# Mutating a minibinder against Superfamily III holin-X

The target, Superfamily III holin-X: MENNDRLAKLIFDQVQGQSLDRDAEIDQMLRDALRTAQSRLDLRDRIFDEIRKTNQITTDDVAEAMGETFADLIRDLEDDIGNAEQNMLPSRFMLSTSIAGMIGALTAFVYGVADAPTALGAFGLASVIFFLTHTYYQRMGRLISDLRKRRADYAAFRDLLRRRL

The starting binder, 69 residues long: FFFLFFFWFRRLDRLERRPERRERRLPEITKERALRVLERKSPRVTPEDREQALRVMKILMKIFRLFLQ

Modelled complex:
Amino acid sequence: MENNDRLAKLIFDQVQGQSLDRDAEIDQMLRDALRTAQSRLDLRDRIFDEIRKTNQITTDDVAEAMGETFADLIRDLEDDIGNAEQNMLPSRFMLSTSIAGMIGALTAFVYGVADAPTALGAFGLASVIFFLTHTYYQRMGRLISDLRKRRADYAAFRDLLRRRL
Amino acid sequence: FFFLFFFWFRRLDRLERRPERRERRLPEITKERALRVLERKSPRVTPEDREQALRVMKILMKIFRLFLQ
């Protein structure tokens, strides 16, 4: 926690152009300080305290403006999540259809309705469709999870800004 | 079938890139809004106040980028 007080002062001094030689040290200290939620909150408070020593009205106005910007970003992410979720429904249908196609090709071969070249071709095509649809489904799921994580990070930072009001 | 998958993967790639593109433009958008809010709420804004607001915003943007790592 004392490390966060030094870190806040170093960041403030660096932005004012007083310490250019310590960028790597500051980056490492920030990574360490931002690993826990308690350390993030403590760093936030110390940075705002340093800024307020110079001009409290300016700090509050900037925090409000950034809060409005992040509210818009959160709304955009919610729209992106909704769009991604709407795209999951067709992929579920295609996945089910490709499985039915593979089963159907095997059944047709077993009952003698299709010869071996036809059954192999149909099963192969359904298998390619299954693989592509499964890959898309997993990537879309990871995208939605990533977008939800980004939304949570934006909301946490917005809450950080709002507490200074 | 093949064109359908091409369309799906292109749309997925676009959705993956949108948040990154928004974040690249975030410093510029935030600067414009912060100065506009400052001028709107503080009618006696001086050039010194504008410079201080930009310094505060630069600090907060650096902290935000580290939150995303």

The site was largely helical. Binder helix 1 ran from target I129 and Y136, past R150, to the acidic E64 and E68. Helix 2 lay against a mostly hydrophobic target surface that included V62, M66, F70 and F157. All structures and outcomes here were computed, not measured, and real binding may differ.

Each mutant was built from, and compared with, the best design so far, called the reference. Residues belong to the binder unless marked as the target's.

## The middle of helix 1 and the connecting loop

The first mutant was E23Q/T30V. E23 had formed a salt bridge with target R150 and a hydrogen bond with target Y154, while T30 had touched target M66. Assessed against the target, the mutant gave a predicted gain in affinity and became the reference.

Q23 kept the hydrogen bond, E20 took over the salt bridge, and V30 added target F70. Replacing threonine's hydroxyl with a methyl plausibly suited these nonpolar neighbours, though neither mutation was tested alone.

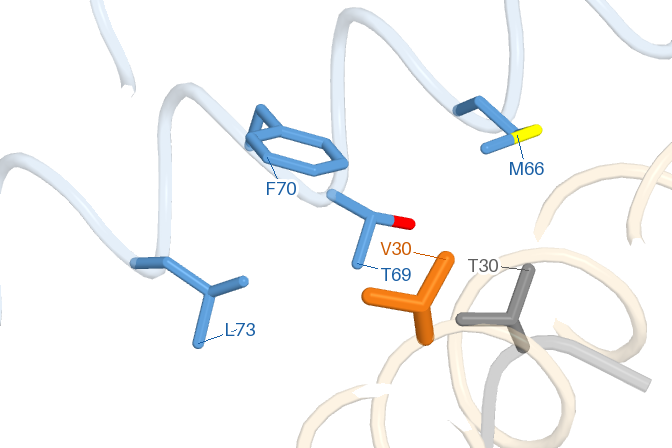
T30V, with the old side chain in gray, the new one in orange, and target M66, T69, F70 and L73 in blue. Here and below, any dashes link polar atoms that lie close in one sampled model; only those that persist from model to model count as bonds in the text.

R22Q/R44G changed R22, which touched target L73 and paired with target D80, and R44, a loop residue without a stable partner. Following these mutations, the complex showed essentially unchanged predicted binding, and the reference stayed. Q22 lost the salt bridge and only grazed target L73, suggesting that this charge pair contributed little.

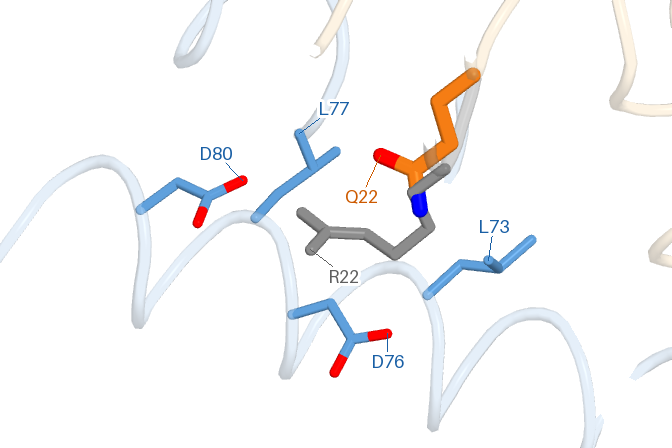
R22Q beside target L73, D76 and D80.

In I29A/L38D/R44K/K62R, the loop change came with three others: I29 had brushed target L73, L38 had rested on target D61, and K62 had skimmed target Q14. Carrying these mutations, the binder was greatly impaired in predicted binding and was discarded.

It could not be placed reliably on the target. One possible cause was D38, which would put a negative charge beside target D61.

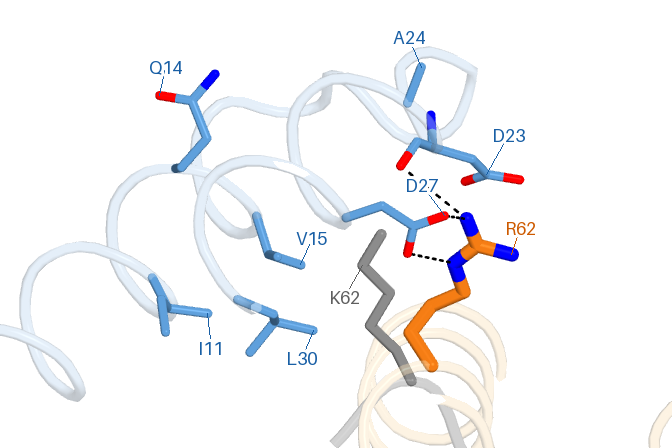
K62R with target Q14, D23, D27 and L30.

## Helix 2 and its surroundings

M57I/L60F/I63E/F67M altered the contact face of helix 2. M57 had touched target V62 and M66; L60, target F48, M66 and L161; I63, target I47; and F67, target R40, A156 and F157. This mutant's affinity was estimated to be higher than the reference's, and all four mutations were kept.

I57 stayed on target M66, F60 spread over target V62, A63, M66 and L161, and both E63 and M67 met target F157. The new side chains may together have fitted this surface better, but none could be credited individually.

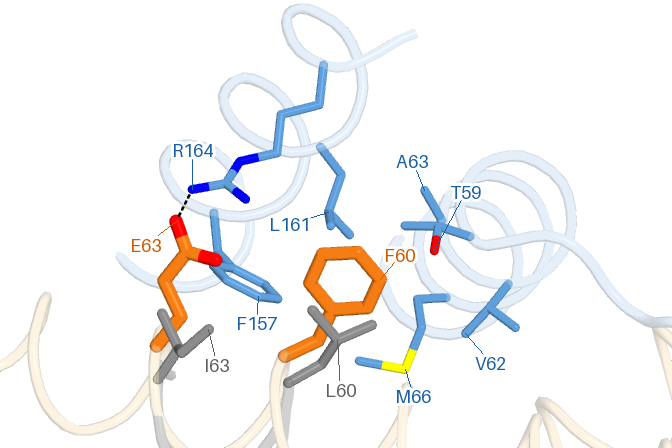
L60F and I63E among target V62, A63, M66, F157 and L161.

R44Y/V45W put aromatic rings at two loop positions with no lasting target contact. The prediction seemed to leave affinity about where it was, and neither was kept. The rings found no partner either, so their bulk probably had nothing to work on.

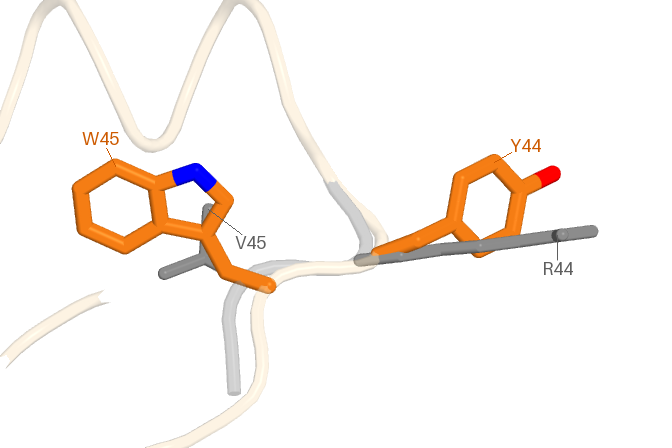
R44Y/V45W, with no target residue near enough to draw.

L26S/F64Y changed two neighbours of target Y154. L26 also touched target L73, and F64 sat against target F70 and F157. Once the pair was introduced, the modelled interaction weakened sharply, and the mutant was dropped.

No dependable bound structure emerged. Serine may have removed useful hydrophobic packing, but its effect could not be separated from that of the tyrosine hydroxyl.

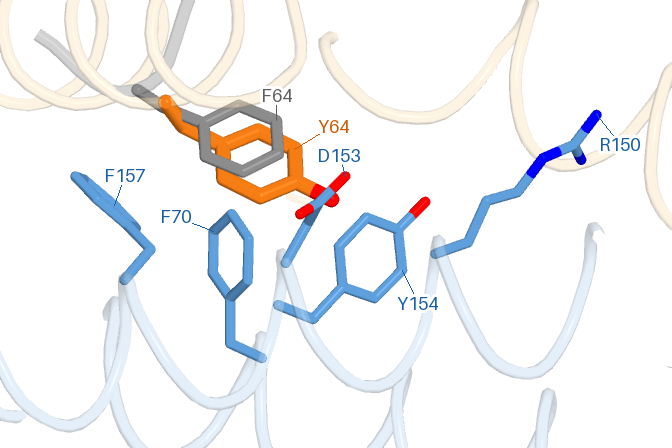
F64Y, overlaid on the reference pose, with target F70, Y154 and F157.

Next came F1I/E16K/V37T/F64I. F1 had grazed target M94, E16 had paired with target R139, V37 had touched target A65, and F64 had lain among the target's aromatic rings. This mutant gave a predicted loss in affinity and was set aside.

I1 brushed target I129 and T37 stayed on target A65, but K16 lost the salt bridge and I64 no longer reached target Y154. Repulsion from target R139 and reduced aromatic packing were both plausible causes.

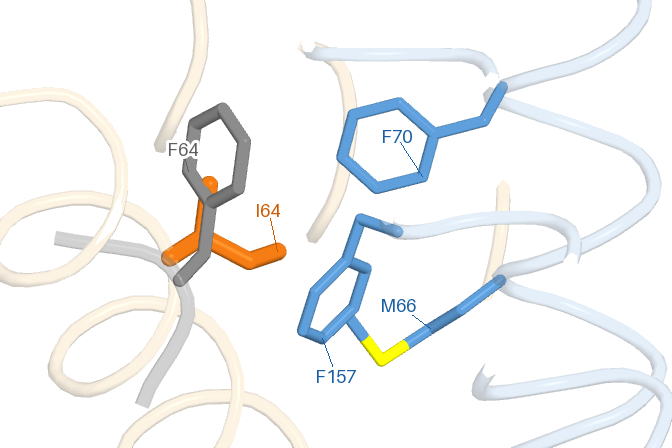
F64I with target M66, F70 and F157.

T46H/F60M changed a loop threonine with no stable partner and the ring covering target V62, A63, M66 and L161. Afterwards, computed binding was about the same, and the reference stood. H46 stayed free, while M60 traded target L161 for F48, suggesting that another large hydrophobic side chain could serve here.

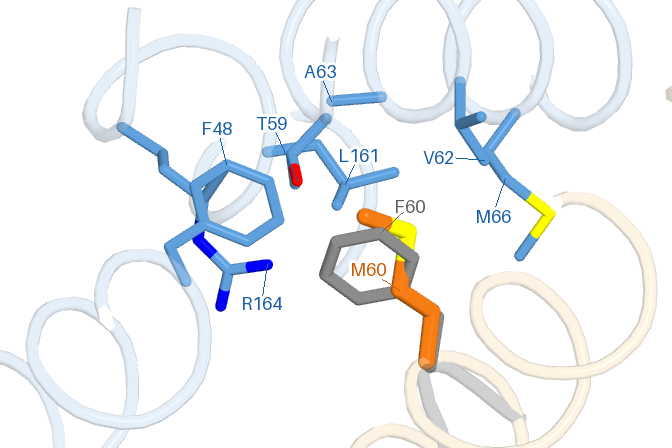
F60M among target F48, V62, A63 and M66.

A34P/F64H replaced A34, which touched target A65 and made a backbone hydrogen bond to target T69, along with the ring facing target F70, Y154 and F157. With this pair, the binder was expected to bind far more weakly than the reference, which was retained.

Its position on the target was too uncertain to read contacts from. Proline lacks the amide hydrogen a helix needs and may have distorted helix 1; histidine may also have been too polar for its surroundings.

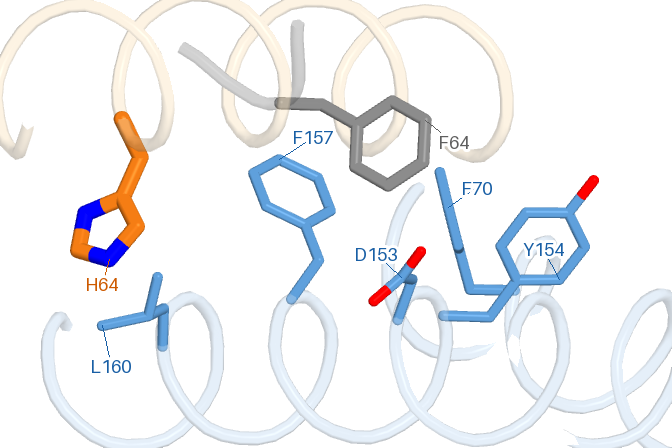
F64H, overlaid on the reference pose, with target F70, Y154 and F157.

## The N-terminal turns of helix 1

W8F/L12Y changed W8, which lay on target P90, S91, M94 and Y136, and L12, which touched target Y136, R139 and M140. Affinity was estimated to be close to the reference's, and the pair was not adopted.

The smaller F8 lost target S91, Y12 reached target L143, and E16 lost its salt bridge to target R139. Gains and losses may have cancelled.

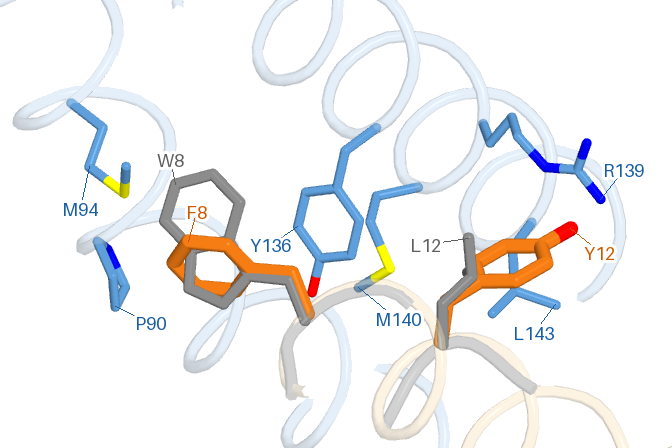
W8F/L12Y with target P90, M94, Y136, R139 and L143.

In R11H/P19A, the arginine had rested on target N87, while the proline had touched target L147 and hydrogen-bonded through its backbone to target R150. These mutations appeared to leave predicted affinity higher, and the mutant became the reference.

H11 hydrogen-bonded to target N87, and A19 kept the backbone bond. Alanine favors helices far more than proline does, so a steadier helix, the new hydrogen bond or both may have helped.

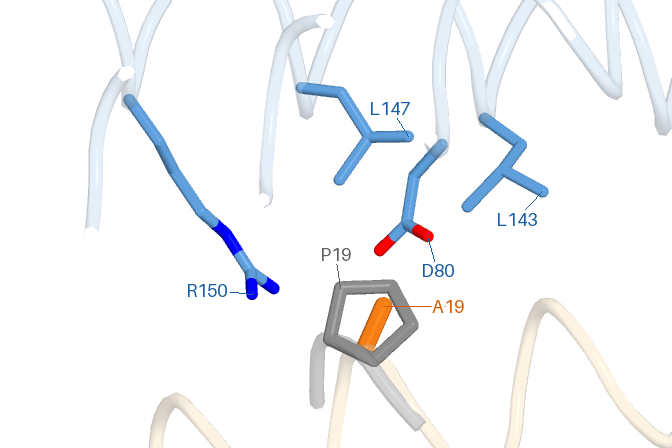
P19A near target L143, L147 and R150.

W8L/H11Y/V37I/V56I replaced the tryptophan spanning target P90, S91, M94 and Y136, the histidine bonded to target N87, and the valines on target A65 and V62. With these in place, the modelled interaction persisted at about the same strength, and none was carried forward.

L8 kept only target Y136, Y11 added target M140, I37 added target E68, and I56 stayed on target V62. L4 and F5 picked up target M94, perhaps compensating for the missing tryptophan.

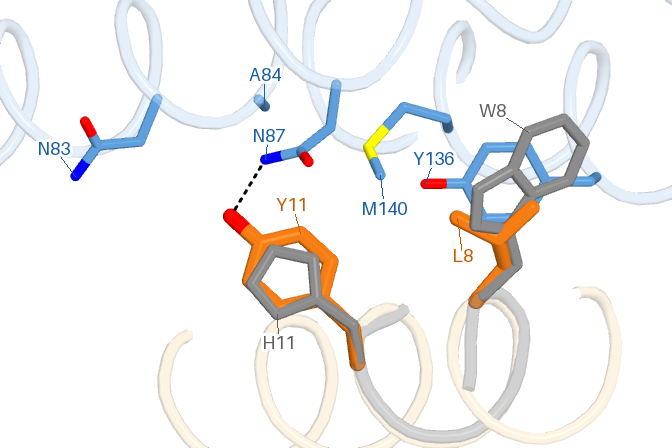
W8L and H11Y with target N87, Y136 and M140.

## Along the faces of both helices

V30L/F64A enlarged the residue on target M66, T69 and F70 and removed the ring touching target F70, D153, Y154 and F157. The result was a large predicted loss in affinity, and the mutant was rejected.

L30 kept valine's partners, whereas A64 retained only target F157. A gap among the aromatic rings seemed the likelier cause, although the mutations were not separated.

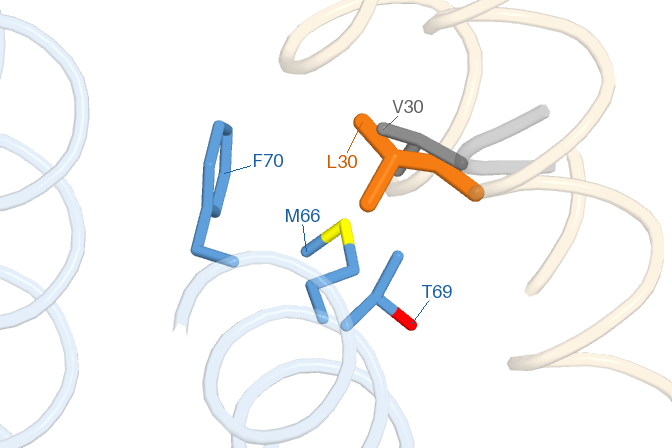
V30L against target M66, T69 and F70.

R22Q/A34S changed the arginine paired with target D80 and the alanine beside target A65 and T69. Following these mutations, the complex showed little change in computed binding, so the reference remained.

Q22 had no stable contact, again suggesting a dispensable salt bridge. S34 added a hydrogen bond to target T69 and was apparently small enough to fit.

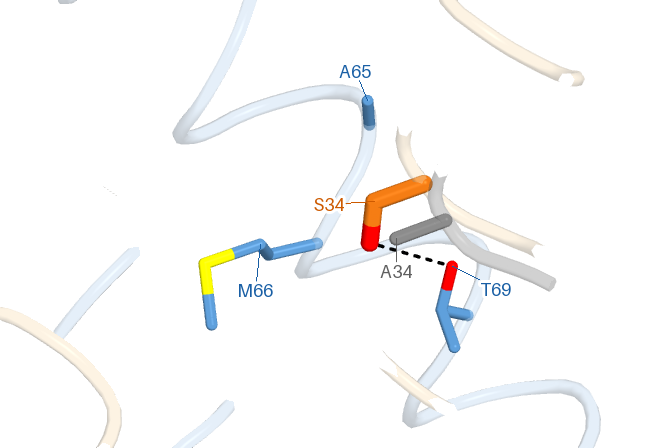
A34S beside target A65, M66 and T69.

W8F/L12Y was then retried with H11 and A19 present, W8 and L12 still flanking target Y136. Carrying the pair, the binder was about unchanged in predicted binding, and it was again left out.

F8 reached target N87 but gave up target P90 and S91. Y12 added target L143 as E16 lost its salt bridge, which looked like another even trade.

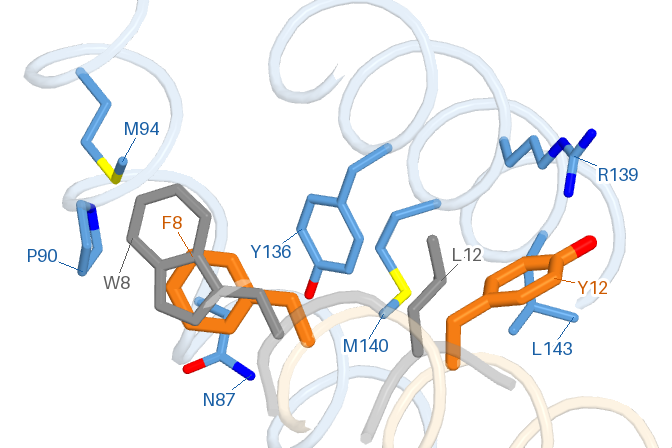
W8F/L12Y with target N87, M94, Y136, M140 and L143.

K41R/V56F/F60Y/F64Y changed the lysine paired with target E64 and E68, the valine on target V62, and the rings on target M66 and F157. Estimated affinity stayed near that of the reference, which was kept.

R41 preserved the salt bridges, F56 added target I51 and T58, and both tyrosines held most of the earlier packing. Tyrosine thus seemed acceptable at position 64, casting suspicion on L26S in the earlier L26S/F64Y mutant, although the backgrounds differed.

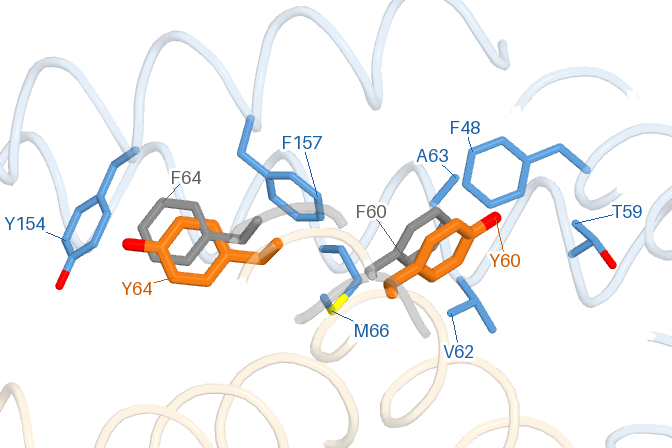
F60Y and F64Y with target V62, M66, Y154 and F157.

L12Y/V37I enlarged L12, on target Y136, R139 and M140, and V37, on target A65. By prediction, the pair left affinity higher, and this mutant became the reference.

Y12 traded target Y136 for L143, I37 extended to target E68, and W8 gained target N87, while E16 again lost its salt bridge. Both mutations had appeared in neutral mutants that also shrank W8, so their extra reach may have paid off only with tryptophan retained.

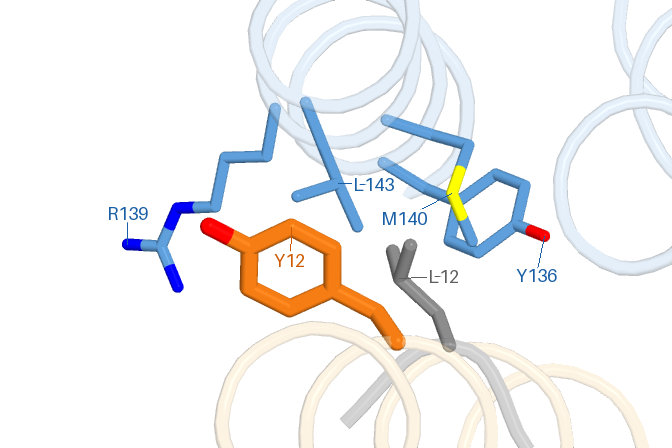
L12Y among target Y136, R139, M140 and L143.

A34L/K41N replaced the alanine close against target A65, M66 and T69 and the lysine bridging target E64 and E68. Once these were introduced, the computed interaction weakened greatly, and the reference was retained.

L34 only skimmed target V62 and M66, and N41 exchanged the salt bridges for a hydrogen bond to target D61. Contacts shifted as far away as W8. Leucine may have pushed the helix out of place, and the lost charge may also have mattered.

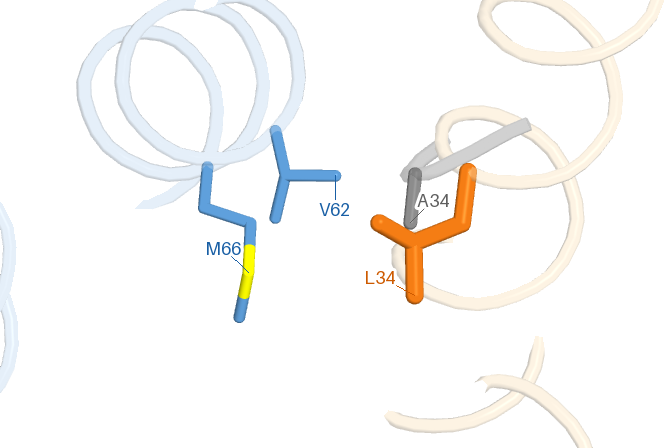
A34L near target V62 and M66.

## The whole interface

The best design overall came from the L12Y/V37I step and carried R11H/L12Y/P19A/E23Q/T30V/V37I/M57I/L60F/I63E/F67M. It was predicted to bind far better than the starting binder, and its interface was modelled with confidence.

Its sequence: FFFLFFFWFRHYDRLERRAERRQRRLPEIVKERALRILERKSPRVTPEDREQALRVIKIFMKEFRLMLQ

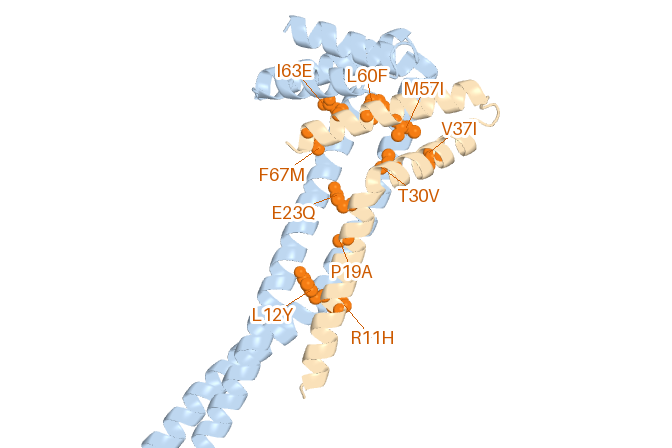
The final complex, with the target in pale blue, the binder in pale orange and side chains that differ from the start as orange spheres.

The predictions favored a hydrophobic centre: an aromatic ring at position 64 against target F70, Y154 and F157, and a large side chain at 60 (phenylalanine, methionine or tyrosine) over target V62 and M66, supported by L26 and V30. Beside it, they favored alanine or serine at 34, isoleucine at 37, leucine at 38 and a positive charge at 41 facing target E64 and E68. Earlier in helix 1, the preferred combination was W8 and Y12 for packing, with H11, A19 and Q23 hydrogen-bonding to target N87, R150 and Y154 respectively.

The changes to avoid, each seen only in combination, were proline or a bulky residue at 34, alanine, isoleucine or histidine at 64, serine at 26, an acid at 38 and loss of the charge at 41. Larger loop residues brought no predicted benefit, and the salt bridges from E16 and R22 appeared expendable.